Q: A phenylalanine in a loop near the end of the chain marks this site on a flowering-plant glutathione S-transferase. What kind of evidence is there on how a 65-residue minibinder fits it?

The target is: MILALKKKRNKKKLMEDENKVTLHGMWISSYAKTVELALKIKGIAFDYVEEDLSNKSSLLLKYNPVYKKVPVLLHRGRPVSESLVILEYIDETWKNQPRFLPDDPYERARVRFWAIYCRQISDTMKKAFISAQEVDEDRAFDEFFEKLQVMEEGMKDFFPGERSNNCSENLGLLDIIIVGSLGTYKAAEEVLGMKVLDPERNPFIYSWVNTLLELPLVKQTLPPHDKVVSRLEFIKQNGFTFQTNI

The starting binder is: MFRFDPTEEQQAALRRHLSKASDEDVASFVEVYLGIFGTDGGDQPFAFAIADVAQDYLARRRAAR

A: Every structure and outcome here is a computed prediction, and nothing is measured.

Q: What does Ser28Met+Gln55Arg do to the starting binder?

A: The rank holds about level, so the start remains the working design. In helix 2, Met28 trades serine's hydrogen bond to target Arg231 for packing against it. In helix 3, Arg55 still touches target Ser54 but loses the hydrogen bond to its backbone.

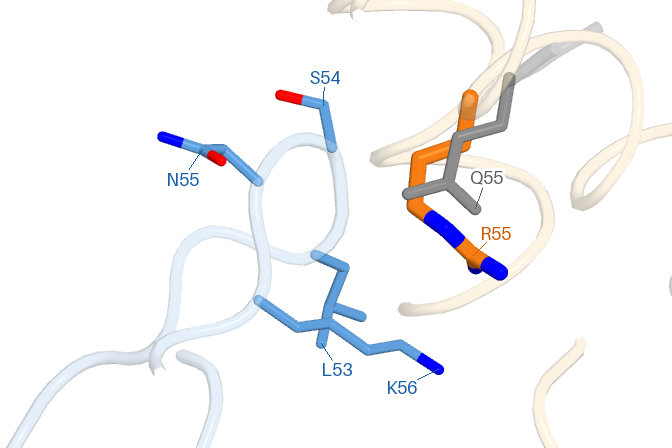
Gln55Arg is shown near target Ser54 and Asn55, with the old side chain gray, the new one orange and target residues blue. Here and below, any dashes link polar atoms that lie close in one sampled model; a bond that most other predictions lack is treated as absent in the text.

Q: How about Gln10Phe+Glu31Asp?

A: That ranks higher and becomes the working design. Position 10, in helix 1, shifts from target Ile246 to Phe242. The shorter Asp31, in helix 2, leaves target Met26 and the like-charged Glu50 and hydrogen-bonds to the Leu53 backbone, though it stays near Asp52. Either mutation could be responsible.

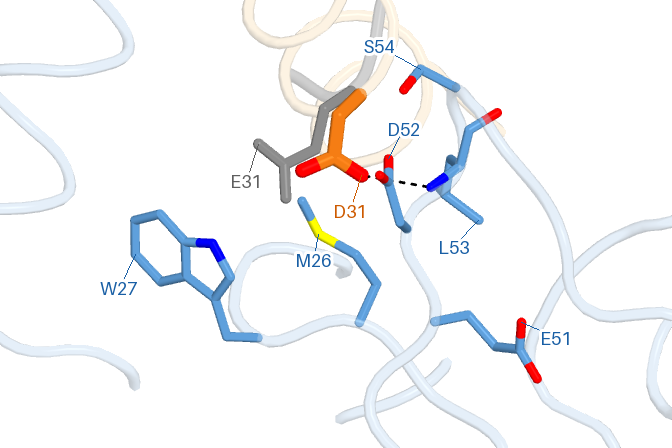
Glu31Asp appears beside target Met26, Asp52 and Leu53.

Q: And Phe10Gln+Ser28Met?

A: Higher again, and both carry forward. Gln10 keeps the contact with target Phe242, while Met28 rests against target Arg231 and Phe234, which serine only grazes in the previous design. Methionine's longer, nonpolar side chain may cover that helix better, but it is never tested alone.

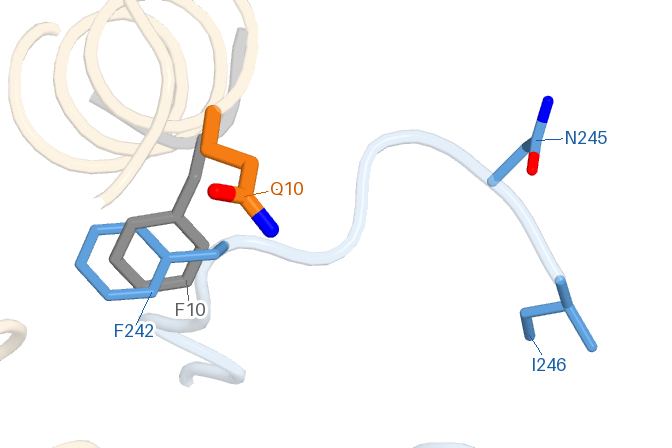
Phe10Gln is drawn with target Phe242 and Ile246.

Q: What follows from Phe29Leu+Gly41Asn+Gln55Arg?

A: This step ranks lower and is dropped. In helix 2, the smaller Leu29 keeps target Phe234 but loses Ile235 and Phe240. The binder's loop residue 41 retains its backbone hydrogen bond to target Glu82, while Arg55 leaves target Ser54 and finds no lasting partner. The blame cannot be divided among them.

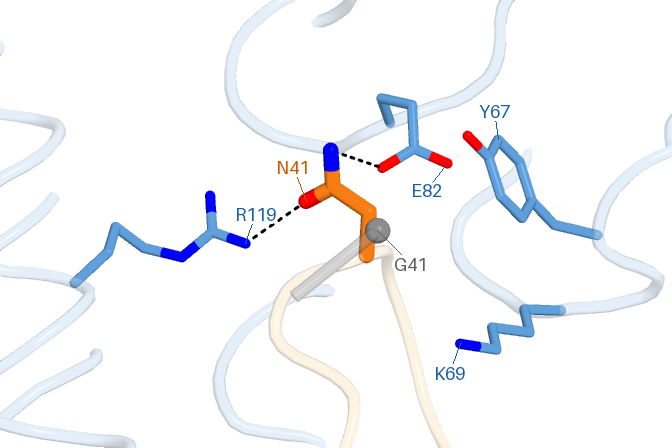
Gly41Asn is shown with target Lys69 and Glu82.

Q: What about Asp31Thr alone?

A: It ranks far lower, so Asp31 stays. Threonine replaces the like-charge contact with target Asp52 by a hydrogen bond, but loses the bond to the Leu53 backbone. Elsewhere, binder Pro6 and Ala49 leave target Phe242, and binder Asp25 leaves target Phe234. Perhaps a side chain branched so near the backbone disturbs how helix 2 sits.

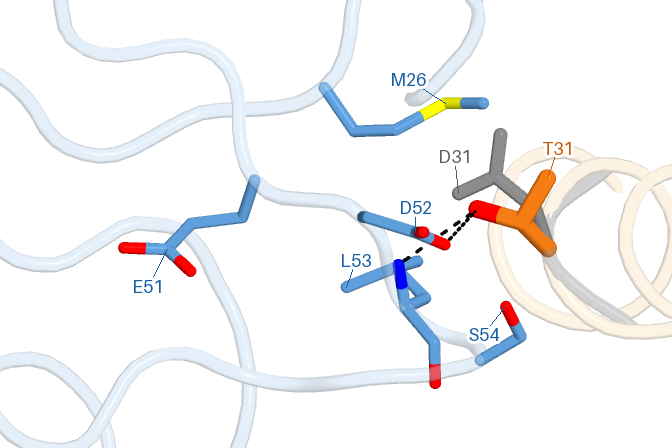
Asp31Thr appears near target Asp52 and Leu53.

Q: Where does Leu18Ser+Asp40Ile land?

A: Far lower, and neither is kept. The variant cannot be placed reliably, so only the old contacts are known. Leu18, in helix 1, lies against target Phe240. The loop residue Asp40 forms a salt bridge with target Arg119 and hydrogen bonds to Ser83 and the Leu84 backbone. Isoleucine's side chain can make no such bonds, a plausible cost, though losing leucine may matter too.

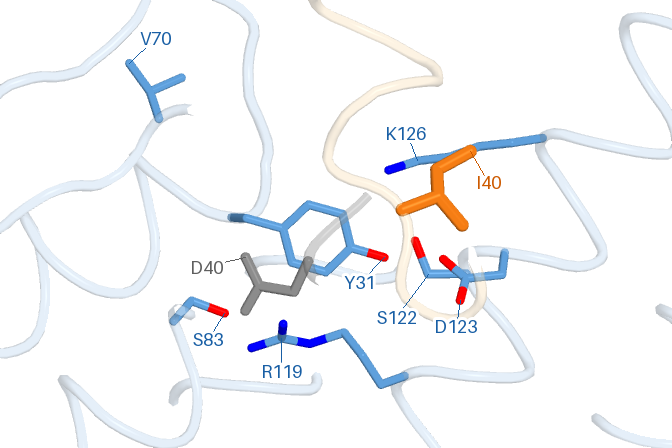
Asp40Ile is overlaid on the earlier design's pose, near target Tyr31, Ser83 and Arg119.

Q: How does Ala21Met+Phe46Pro fare?

A: The pair ranks higher and joins the working design. Loop residue 21 goes from brushing target Phe240 to packing against Asn238. In helix 3, Pro46 gives up phenylalanine's contacts with target Ile130 and Glu134 and hardly reaches Phe242. Meanwhile, target Phe240 loses binder Leu18 but gains binder Ile50 and a backbone hydrogen bond from binder Tyr33. That rearrangement may explain the gain.

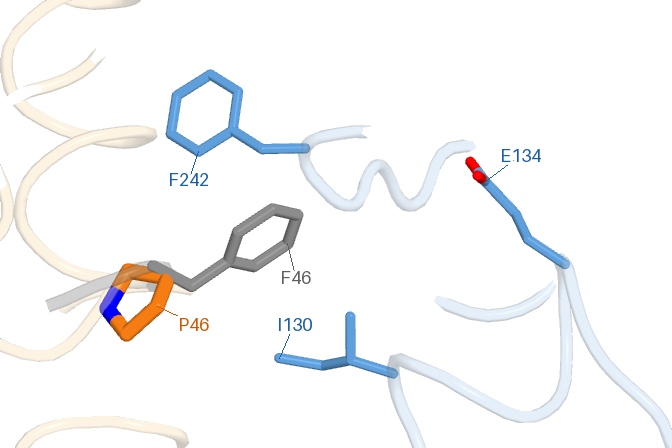
Phe46Pro is shown with target Ile130, Glu134 and Phe242.

Q: And Phe48Glu?

A: It ranks higher and is kept. Phenylalanine in helix 3 leans on target Lys69, whereas glutamate forms a salt bridge with it. With no other contact changing, charge pairing is the likely reason.

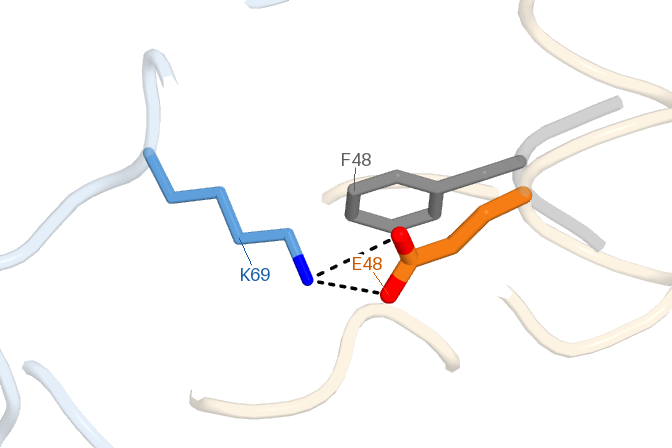
Phe48Glu is drawn beside target Lys69.

Q: What happens with Asp31Glu+Thr39Glu?

A: The rank is lower, so both are set aside. Glu31 exchanges the bond to target Leu53 for Met26 packing and an Arg231 salt bridge. In the binder's loop, positions 39 and 43 both lose backbone hydrogen bonds to target Lys69. A loosened loop may outweigh the new salt bridge.

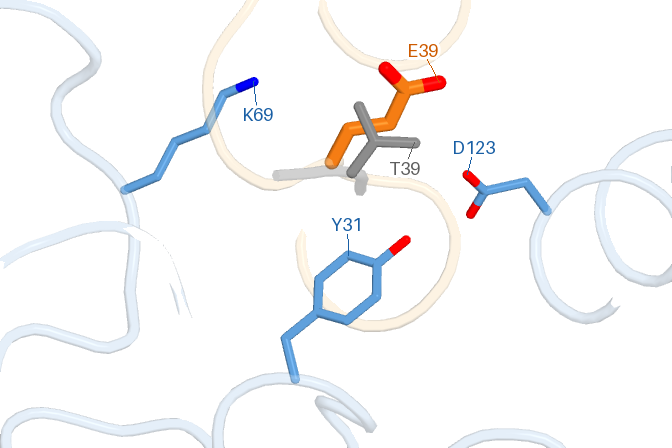
Thr39Glu appears with target Tyr31, Lys69 and Asp123.

Q: What of Ile36Thr+Phe37Arg?

A: That ranks far lower and is discarded. In helix 2, Ile36 nestles against target Ile28 and Leu232, and Phe37 against target Lys126, Phe129, Ile130 and Ile235. Thr36 holds no consistent contact, while Arg37 ends up against target Lys69, near the like-charged Lys56. Polar replacements probably suit this largely hydrophobic patch poorly.

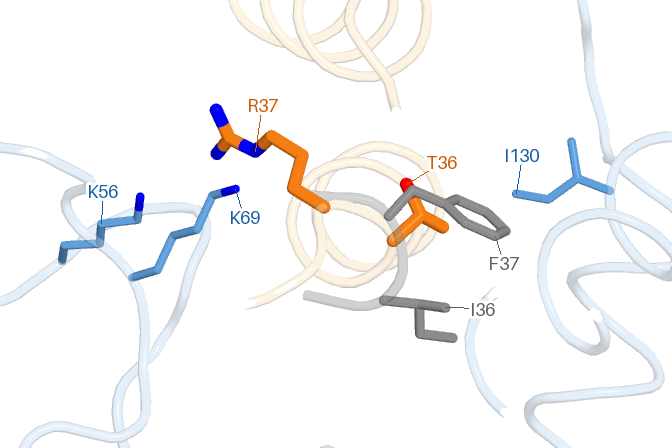
Ile36Thr+Phe37Arg is shown near target Lys56, Lys69 and Ile130, with the old binder overlaid on the new pose.

Q: How does Gln10Trp+Gly38Phe compare?

A: Much lower, leaving the working design unchanged. Trp10 packs against target Phe240 and Thr244, and its hydrogen bond goes to the backbone of Phe242 instead of Gln243. Binder Pro6 and Leu14 lose their hold on target Phe242. Loop residue 38, formerly just skimming the target, now presses on its Lys69. Added bulk at either position may displace neighbors.

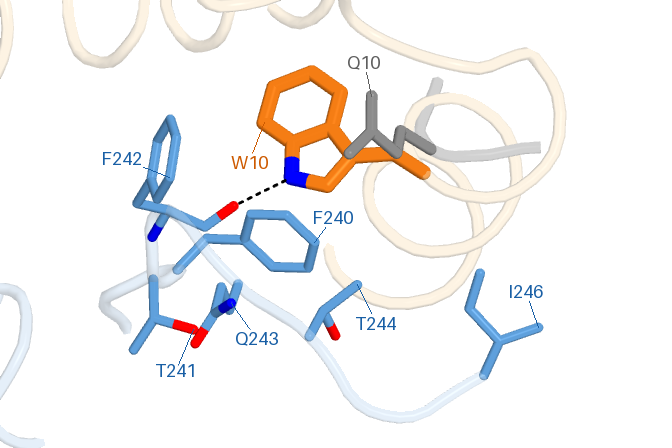
Gln10Trp is drawn along target Phe240, Phe242 and Thr244.

Q: And Phe29Leu+Asp31Glu+Gly41Asn?

A: This step ranks higher, and all three carry forward. Leu29 keeps target Phe234 but releases Phe240. Glu31 moves from target Asp52 and Leu53 to Met26. Asn41 keeps its backbone bond to target Lys69 and packs against Glu82 instead of bonding to it, while binder Asp40 no longer brings its charge close to that glutamate. Reduced repulsion may help. Yet each mutation also appears in a lower-ranked step, so context seems to matter.

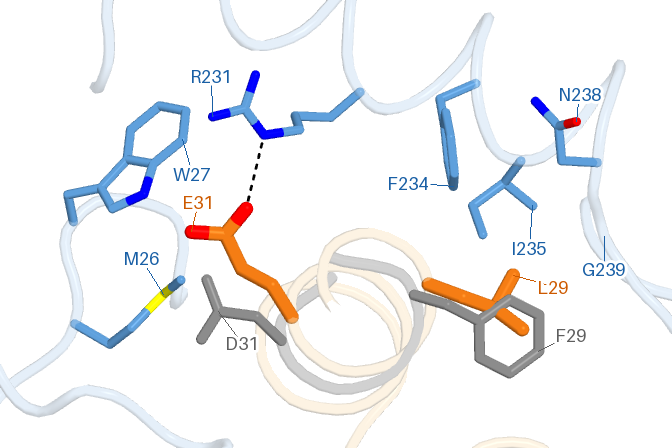
Asp31Glu and Phe29Leu appear with target Met26, Arg231 and Phe234.

Q: What does Ile36Met+Asn41Ser change?

A: The rank is essentially unchanged, and neither is adopted. Met36 still meets target Ile28 and Leu232, though without the backbone bond to Lys126. Ser41 loses target Glu82 but keeps its backbone bond to Lys69. The surviving contacts may be enough.

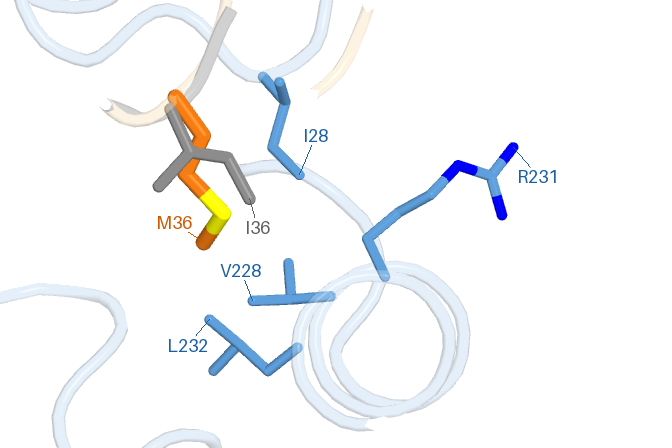
Ile36Met is shown with target Ile28 and Leu232.

Q: How about Tyr33Ile?

A: It ranks lower, so tyrosine stays. From helix 2, Tyr33 packs against target Ile130 and Ile235 and hydrogen-bonds to the Phe240 backbone. Isoleucine merely grazes target Ile235, suggesting that tyrosine's reach and hydroxyl are useful.

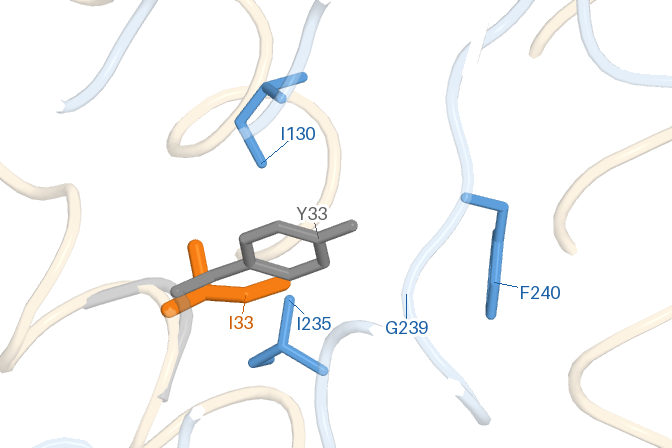
Tyr33Ile is drawn among target Ile130, Ile235 and Phe240.

Q: And Leu34Ala+Glu48Asp?

A: It roughly ties, and the working design stands. Ala34, in helix 2, touches target Leu53 as leucine does, and Asp48 preserves the salt bridge with target Lys69. Shorter side chains apparently suffice here.

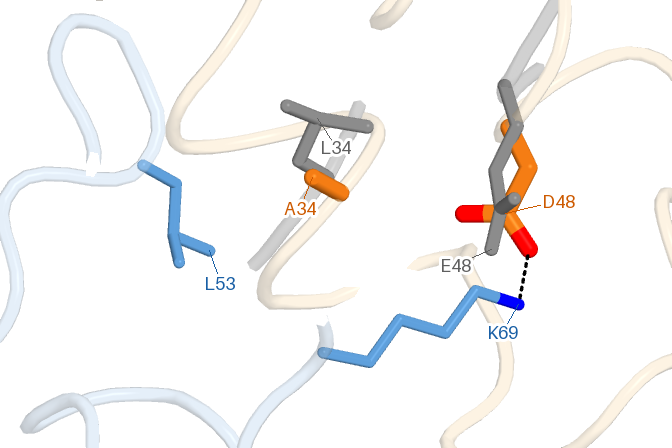
Leu34Ala+Glu48Asp appears beside target Leu53 and Lys69.

Q: Which design is best overall?

A: The one carrying Ala21Met+Ser28Met+Phe29Leu+Gly41Asn+Phe46Pro+Phe48Glu. It ranks far higher than the start, and its interface is predicted with confidence.

Its sequence is: MFRFDPTEEQQAALRRHLSKMSDEDVAMLVEVYLGIFGTDNGDQPPAEAIADVAQDYLARRRAAR

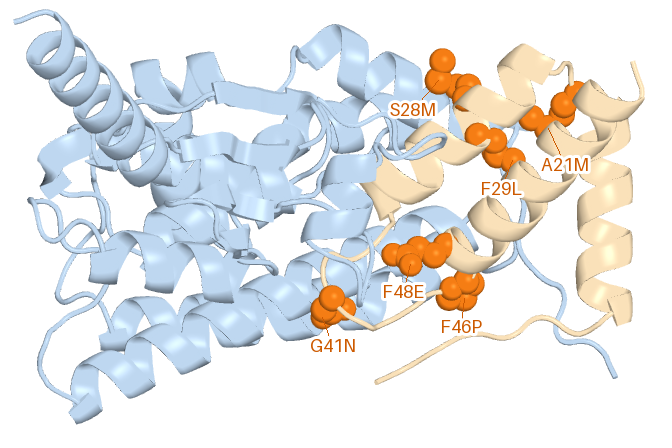
The whole final complex shows the target in pale blue and the binder in pale orange, with side chains that differ from the start as orange spheres.

Q: So what does this target want from a binder?

A: The predictions favor a hydrophobic face on helix 2. Binder Phe37 and a nonpolar residue at 36 cover the patch around target Ile130, Leu232 and Ile235, with binder Tyr33 adding a hydrogen bond and Met28 reaching target Phe234. Helices 1 and 3 supply packing around target Phe240 and Phe242.

On the polar side, they favor an acid at binder position 48 for target Lys69, binder Asp40 for target Arg119 and Ser83, and a loop whose backbone bonds to that same lysine. At binder position 31, aspartate or glutamate can serve, depending on context.

They disfavor threonine at binder position 31 and isoleucine at 33. From paired mutations only, they also argue against polar residues at 36 and 37, bulky aromatics at 10 and 38 together, and serine at 18 with isoleucine at 40.